Client: What surface does this binder cover on the target, a flavin reductase like domain-containing protein from Actinomycetota?

The target sequence is: MTPHPGLGHVPAGQDGEAYARLRRRVLWSMPTGLYVVGSRAGGTRNLMTLSWASQLSLEPKLVGISVERQALTHRLVADGGVFSLCLIDRHDRAMVRKFVKPLSETEPVDPAAPVGSSLGGFAVHQESTGAPVLDQALAWLDCQVRQAVPVGTHTLFVGEVVDAGFATAEDTPVLRMEDTRMSYGG

The starting 90-residue minibinder is: GNGRLIWQLYMIILDIAISNRMVKSDEEGLKSFKEFVEDSVDLLKDFGRKDLAEEFEKRAKEYENKPAKESADAAIDIAFDVIDILDEEN

A model of the two together, with the target as the first chain:
Amino acid sequence: MTPHPGLGHVPAGQDGEAYARLRRRVLWSMPTGLYVVGSRAGGTRNLMTLSWASQLSLEPKLVGISVERQALTHRLVADGGVFSLCLIDRHDRAMVRKFVKPLSETEPVDPAAPVGSSLGGFAVHQESTGAPVLDQALAWLDCQVRQAVPVGTHTLFVGEVVDAGFATAEDTPVLRMEDTRMSYGG
Amino acid sequence: GNGRLIWQLYMIILDIAISNRMVKSDEEGLKSFKEFVEDSVDLLKDFGRKDLAEEFEKRAKEYENKPAKESADAAIDIAFDVIDILDEEN
Repeated sequence: MTPHPGLGHVPAGQDGEAYARLRRRVLWSMPTGLYVVGSRAGGTRNLMTLSWASQLSLEPKLVGISVERQALTHRLVADGGVFSLCLIDRHDRAMVRKFVKPLSETEPVDPAAPVGSSLGGFAVHQESTGAPVLDQALAWLDCQVRQAVPVGTHTLFVGEVVDAGFATAEDTPVLRMEDTRMSYGG
Repeated sequence: GNGRLIWQLYMIILDIAISNRMVKSDEEGLKSFKEFVEDSVDLLKDFGRKDLAEEFEKRAKEYENKPAKESADAAIDIAFDVIDILDEEN
């Protein structure tokens, strides 16, 4: 499979560069959520901001995340077989910003902090799978990987929801505002 | 408000981060950086924010000859600074 770093498929008669810009603009306009994915394999853990996640099935309860192959999270989800999906306050820009870049490229974690209590300066805990869950998440899903499907530059990891909860009151105004933009499920 | 513009800037930020992990050379990385700067500037202009588009372009120009990872990080940082301004206006 060849990545499409340039133009990809261009309809007949179109200016390739102009069409590629139009296509990017359309893709960026798709309604999606904003999440932080937690992953672990052995003693290594990561948190990564992503947008490409959705519920895929009502029975069993399946969610999918699309993770590029070069990301640390890709390796950890593939090897560890688990992930968490944290619903976050998109207005908490410090949190969103922190996990866009790999943690290995950020400032060193406080060496005095207990293992498992913090990632990137943010408090975390575990639920059922051991994947890290942000304490500040508005809600979270804890998942065991059931399928991994290569899809171009990414892998679609399909996870069964084995645990779920809210870190704050379920009726917070921020969470209700986000419901109109999230995939339906339950 | 500015919510739709902020959201699309988040999408560009995620694309920059993915692209930076995929490129194999400084030349490819700097080419990708320039494309993402152009995309961001065009987006800001399309939403009527020529002021922010000009500031984005001005700051990004300082990184055209830096190592590609540094330039990608700068593009992400500039985009977040623009988001901060847009959110404060709400």

Consultant: Binder helix 1 lies across a largely nonpolar patch that includes target Trp28, Leu34, Leu50 and Val100. Helix 2 meets target Arg24 and Arg25, while helix 4 faces target Arg93, Arg97 and Lys101. All structures and binding effects here come from computation, not measurement.

Client: In helix 1, binder Trp7 rests against target Thr32, Gly33 and Leu34. What is your verdict on W7H: a help, a hindrance, or neither?

Consultant: A predicted help, so it becomes the running best. His7 keeps the Thr32 contact and hydrogen-bonds to target Arg90 and the backbone of Trp28 and Met30. A smaller, polar ring probably suits these polar groups better.

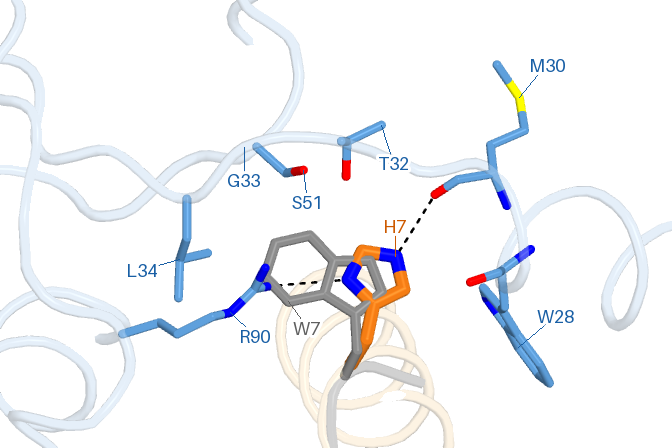
W7H near target Trp28, Met30, Thr32 and Arg90, with the old side chain gray, the new one orange and target residues blue. In every panel, a dashed line is a polar contact in that particular model; the text follows the consensus of the predictions, so the two can differ.

Client: Binder Met11, in helix 1, touches target Trp28 and Ser51. Claim: M11R beats the running best. Agree or disagree?

Consultant: Disagree; it is predicted to bind worse. Arg11 keeps Trp28 and hydrogen-bonds to the target backbone at Leu27 and Met30, but binder His7 loses its bond to target Arg90. A long, charged side chain may disturb that neighborhood.

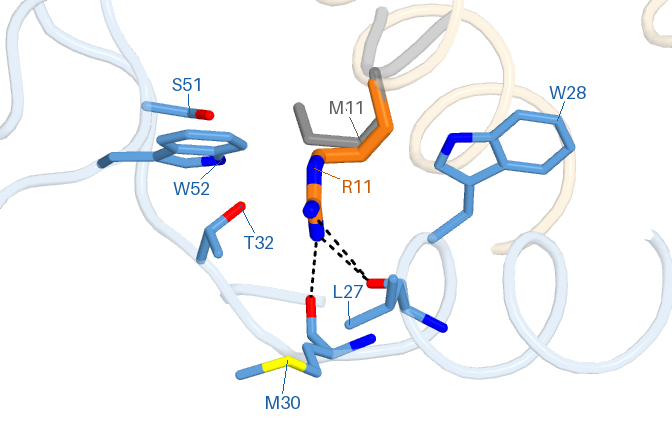
M11R beside target Leu27, Trp28, Met30 and Ser51.

Client: In helix 4, binder Asp73 and Asp84 form salt bridges with target Lys101 and Arg93, respectively. Can I order D73Y+D84K without worrying about losing binding?

Consultant: Yes, binding is expected to improve, and both mutations carry forward. Tyr73 lies against target Lys101 and hydrogen-bonds to Glu105, while Lys84 puts a positive charge near Arg93. The tyrosine may outweigh that repulsion, but the trial does not separate them.

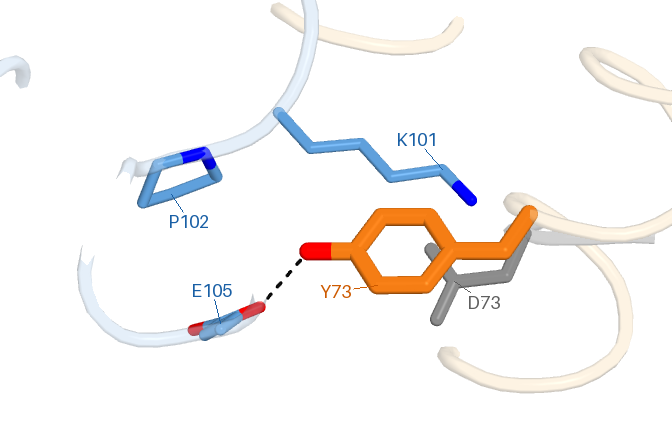
D73Y with target Lys101, Pro102 and Glu105.

Client: Binder Phe47, in helix 2, grazes target Arg25. In helix 4, Phe80 covers target Val96, Arg97 and Val100, and Lys84 adjoins Arg93. Does F47I+F80W+K84W reduce affinity?

Consultant: Yes, predicted affinity falls sharply, and no reliable bound arrangement emerges. The tryptophans may crowd helix 4's contact face, though there are no contacts to confirm it.

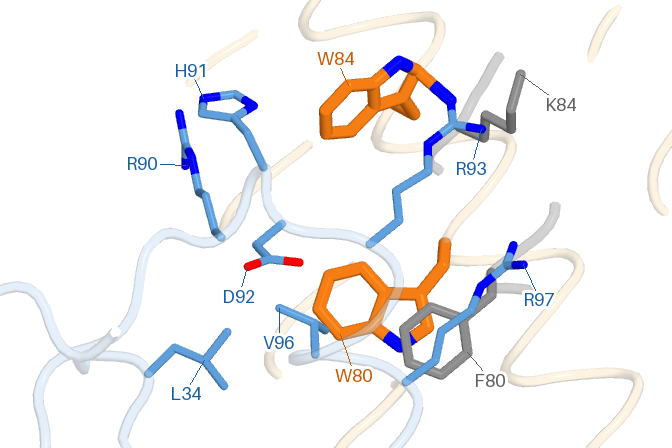
F80W and K84W near target Arg93, Val96 and Arg97.

Client: Binder Tyr10, in helix 1, touches target Leu34 and Val96 and hydrogen-bonds to Arg90's backbone. Is Y10F+Y73D+K84D, which also restores the aspartates facing target Lys101 and Arg93, a help, a hindrance, or neither?

Consultant: A large hindrance, as modelled. Phe10 keeps the nonpolar contacts but lacks the hydroxyl for the backbone bond. Asp73 loses target Glu105, while Asp84 regains its salt bridge. The missing hydrogen bonds may both matter.

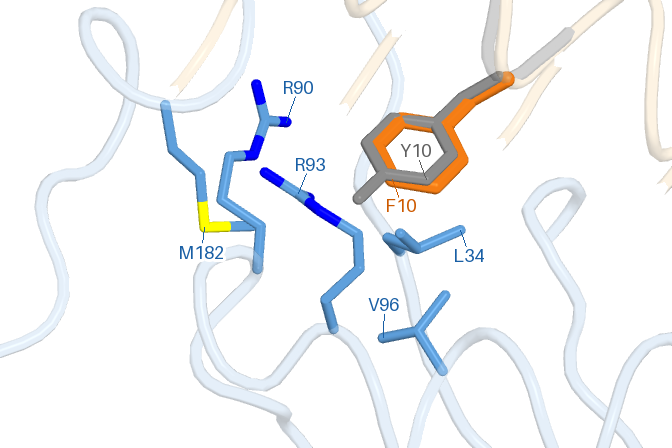
Y10F among target Leu34, Arg90 and Val96.

Client: Binder Asp15 (helix 1) hydrogen-bonds to target Trp28, Glu35 (helix 2) brushes target His4, and Asp77 (helix 4) pairs with target Arg97 and Lys101. I claim D15N+E35S+D77A binds better. Do you agree?

Consultant: I disagree; computed binding is far worse. Ser35 gains a hydrogen bond to His4, but Asn15 and Ala77 scarcely reach their old partners. Losing those polar links probably outweighs the gain.

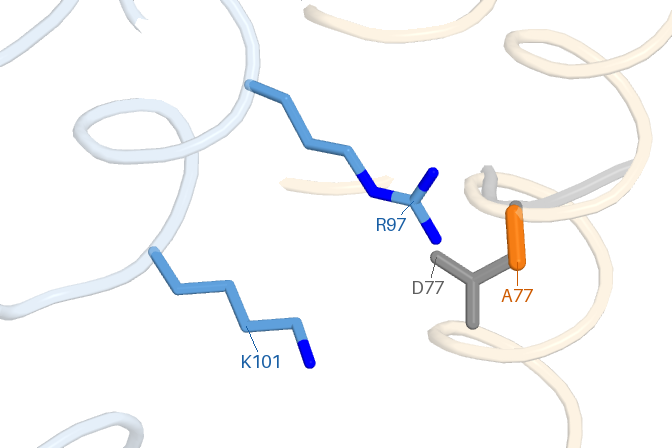
D77A facing target Arg97 and Lys101.

Client: In helix 2, binder Gly29 has no lasting target contact, and Asp46 forms a salt bridge with target Arg25. Can I order G29I+D46Y without losing binding?

Consultant: No, binding is predicted to drop steeply. The binder shifts, Tyr46 touches Arg25 without pairing charges, and Ile29 still finds no steady partner. Either the lost bridge or new bulk at position 29 could be responsible.

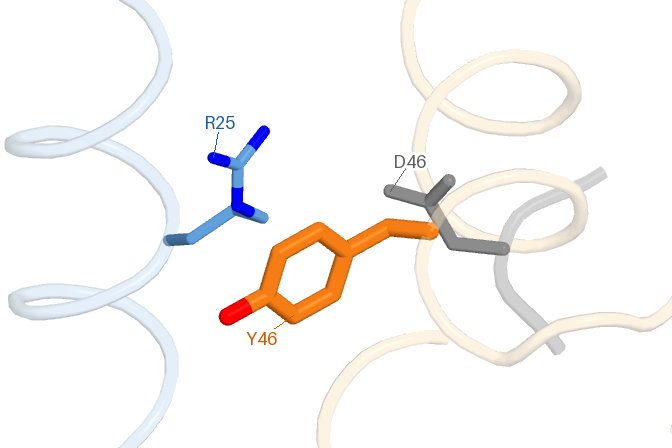
D46Y beside target Arg25.

Client: Binder Leu14 (helix 1) sits on target Thr49, Leu50 and Ser51, Glu28 (helix 2) on target Pro3, and Lys84 by target Arg93. Does L14A+E28A+K84H reduce affinity?

Consultant: Yes, greatly in the prediction, which yields no trustworthy complex. Alanine may leave a gap where Leu14 sits, but the other mutations could contribute.

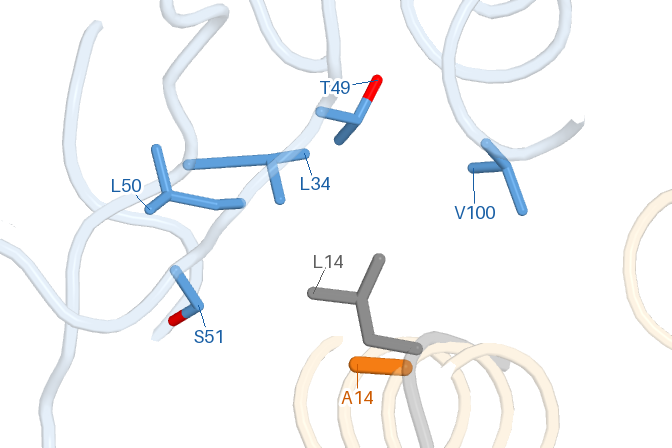
L14A with target Thr49, Leu50 and Ser51.

Client: Binder Asp46, Tyr73 and Asp77 together engage target Arg25, Arg97, Lys101 and Glu105. Your verdict on D46Y+Y73E+D77W?

Consultant: A large predicted hindrance, with the binder's placement left uncertain. Removing aspartates that face basic residues, while adding an acid near target Glu105, plausibly spoils the charge matching.

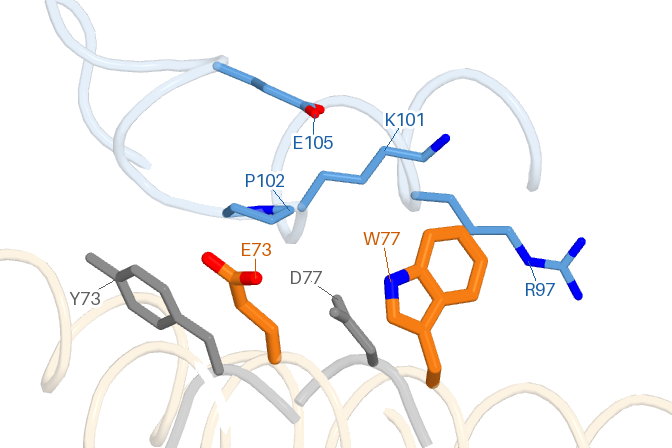
Y73E and D77W near target Arg97, Lys101 and Glu105.

Client: Take binder Phe80, over target Val96, Arg97 and Val100. Claim: F80D improves on the running best. Agree or disagree?

Consultant: Disagree; modelled binding is worse. Asp80 forms salt bridges with target Arg93 and Arg97 but abandons the valines, and binder Asp87 and Glu88 lose their bridges to Arg93. Added charge apparently cannot replace the ring's nonpolar cover.

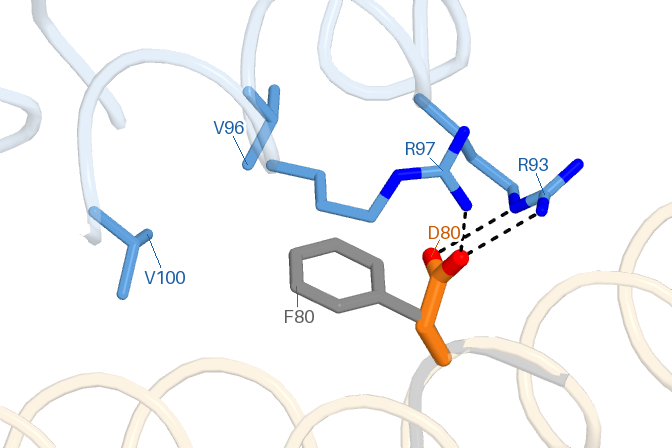
F80D among target Arg93, Val96, Arg97 and Val100.

Client: Binder Glu28 touches target Pro3, and Asp77 bridges target Arg97 and Lys101. Can I safely order E28L+D77H?

Consultant: No, binding is expected to fall a long way, and no dependable complex appears. Every variant replacing Asp77 fares badly, which suggests its charge matters, although none changes it alone.

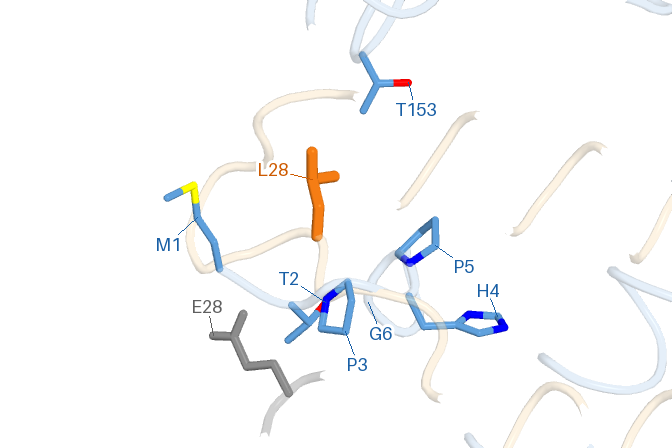
E28L near target Thr2, Pro3 and His4.

Client: Binder Gly3, in helix 1, skims target Gly185 and Gly186. Met11 meets target Trp28 and Ser51, and Tyr73 meets target Lys101 and Glu105. Does G3D+M11Q+Y73D reduce affinity?

Consultant: Yes, computed affinity decreases. Asp3 stays peripheral, Gln11 hydrogen-bonds to target Thr32 and Ser51, and Asp73 loses Glu105. As with M11R, new polar bonds at position 11 accompany a loss, but removing Tyr73 could also explain this one.

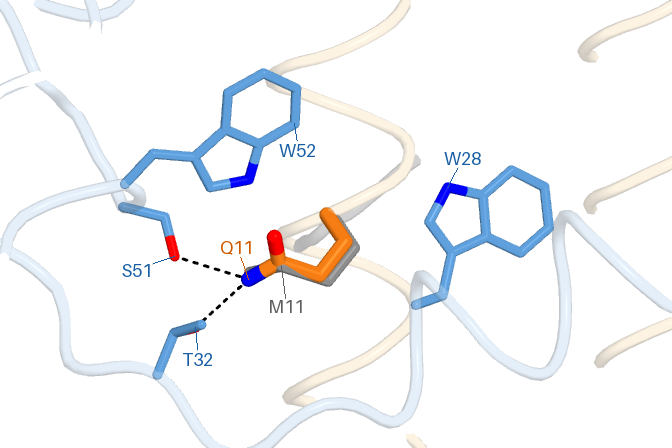
M11Q with target Trp28, Thr32 and Ser51.

Client: In helix 4, binder Lys69 pairs with target Glu105, and Phe80 covers target Val96, Arg97 and Val100. Is K69N+F80L a help, a hindrance, or neither?

Consultant: A hindrance, by prediction. Asn69 gives up the salt bridge, and Leu80 touches target Arg93 and Arg97 but misses the valines. Leucine may lack the ring's reach, though either mutation could account for the decline.

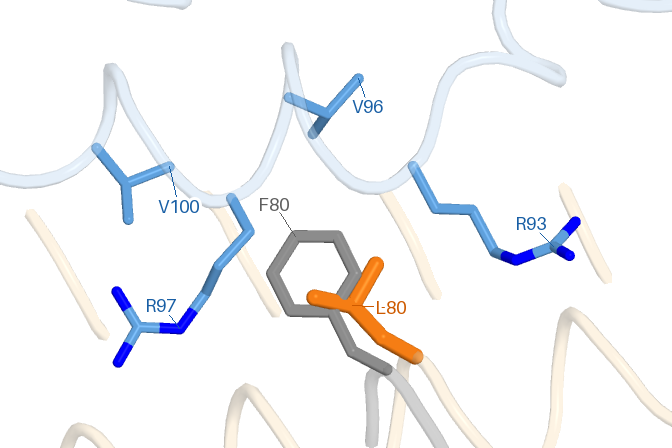
F80L among target Arg93, Val96, Arg97 and Val100.

Client: Binder Leu14 contacts target Thr49, Leu50 and Ser51, while Lys69 and Tyr73 both hold target Glu105. Suppose I claim L14V+K69T+Y73F binds better?

Consultant: I disagree; it is predicted to bind far worse. The binder moves: Val14 touches target Leu34 instead, and binder Tyr10 loses its usual hold. Thr69 hydrogen-bonds to Glu105, and Phe73 meets target Arg97, Val100 and Lys101. Shortening Leu14 may help unseat helix 1.

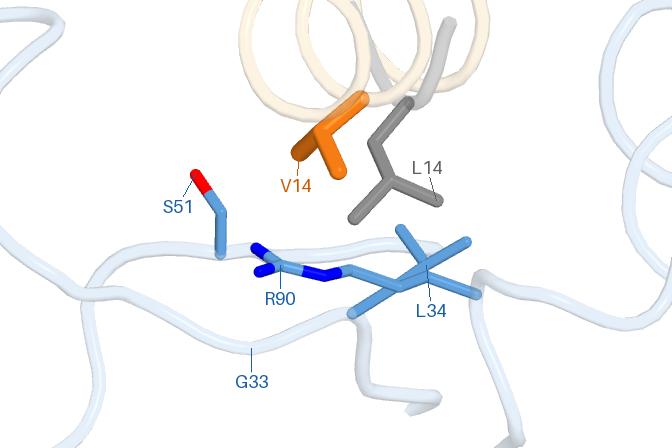
L14V near target Gly33, Leu34 and Ser51.

Client: Binder Lys24, in a loop, just reaches target Met1. In helix 4, Ile83 grazes target Arg93, and Phe80 covers the target valines. Can I order K24R+F80P+I83V without worry?

Consultant: No, predicted binding drops heavily, with no convincing docked structure. Proline removes the aromatic ring and tends to disrupt helices, making it the likeliest cause, though it is not isolated.

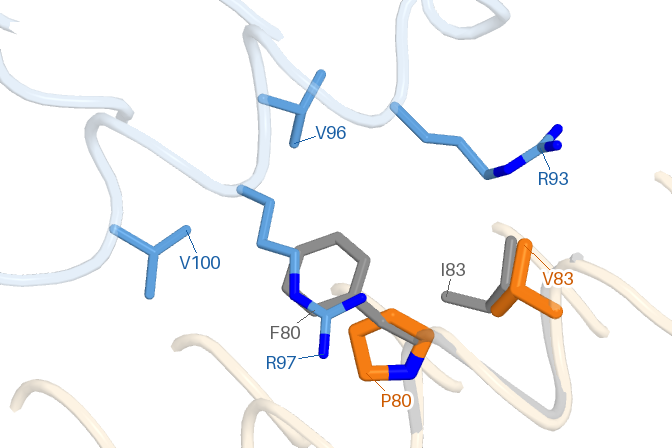
F80P and I83V with target Arg93, Val96, Arg97 and Val100.

Client: Binder Arg21, in helix 1, forms a salt bridge with target Glu68 and touches Ala71; binder Glu28 rests on target Pro3. Does R21Q+E28K reduce affinity?

Consultant: Yes, modelled affinity decreases greatly. The binder repositions, with Gln21 against target Val100, bonded backbone to backbone, and Lys28 lacking a steady partner. The Glu68 bridge may help keep helix 1 in place.

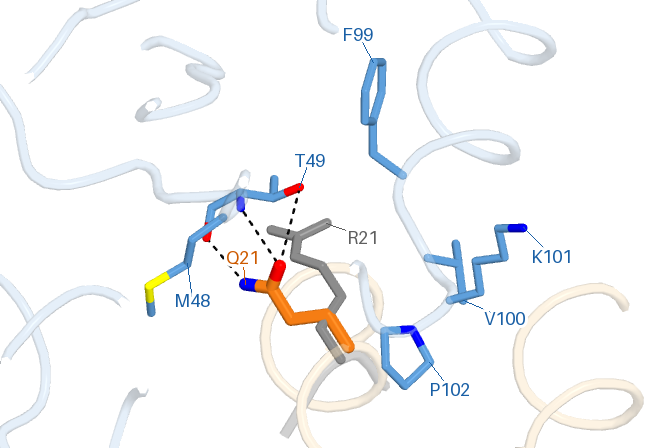
R21Q near target Val100, Lys101 and Pro102.

Client: Binder Gln8, in helix 1, touches target Trp28, Glu35 brushes target His4, and Lys84 adjoins target Arg93. Could you give me your verdict on Q8M+E35M+K84D?

Consultant: A predicted help, and it becomes the running best. Met8 spreads over target Arg25, Trp28 and Ser29, Met35 reaches target Pro3 and Arg24, and Asp84 bridges target Arg93 and Arg97. Broader packing and matched charges probably contribute, in unknown shares.

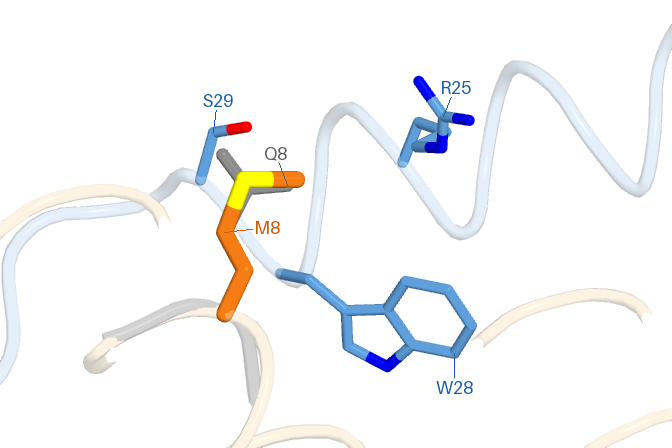
Q8M against target Arg25, Trp28 and Ser29.

Client: Which design is best overall?

Consultant: The one carrying W7H+Q8M+E35M+D73Y, with position 84 back at its starting aspartate. It is predicted to bind far better than the start, with a confidently modelled interface.

Its sequence is: GNGRLIHMLYMIILDIAISNRMVKSDEEGLKSFKMFVEDSVDLLKDFGRKDLAEEFEKRAKEYENKPAKESAYAAIDIAFDVIDILDEEN

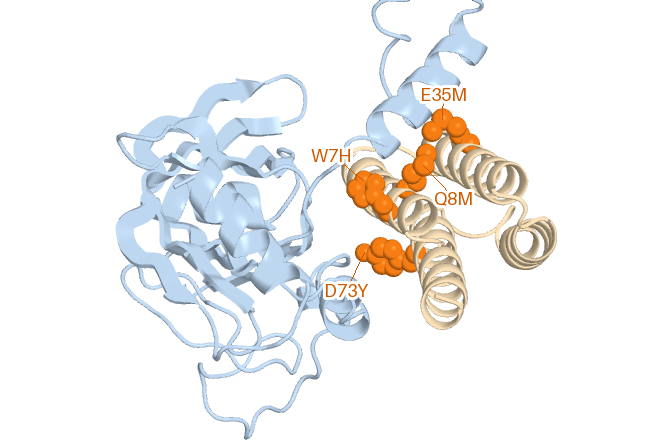
The whole final complex, with the target pale blue, the binder pale orange and side chains that differ from the start as orange spheres.

Client: So what does this target want from a binder?

Consultant: On binder helix 1, the predictions favor a small hydrogen-bonding ring at position 7 and methionine over arginine at 11. On helix 4, they favor Phe80 covering target Val96 and Val100. Those preferences have support from single mutations.

Combined mutations suggest the rest: binder Tyr10 and a full-sized Leu14 on the nonpolar patch, flexible nonpolar side chains at 8 and 35, Asp15 bonding to target Trp28, and Tyr73 against target Lys101 and Glu105. Around these, the predictions favor complementary charges, with binder Asp46, Asp77 and Asp84 facing basic residues, and binder Arg21 and Lys69 facing glutamates. They argue against shrinking Leu14, swapping Phe80 for an acid, stripping several salt bridges, or putting proline or bulky tryptophans on the contact face of helix 4.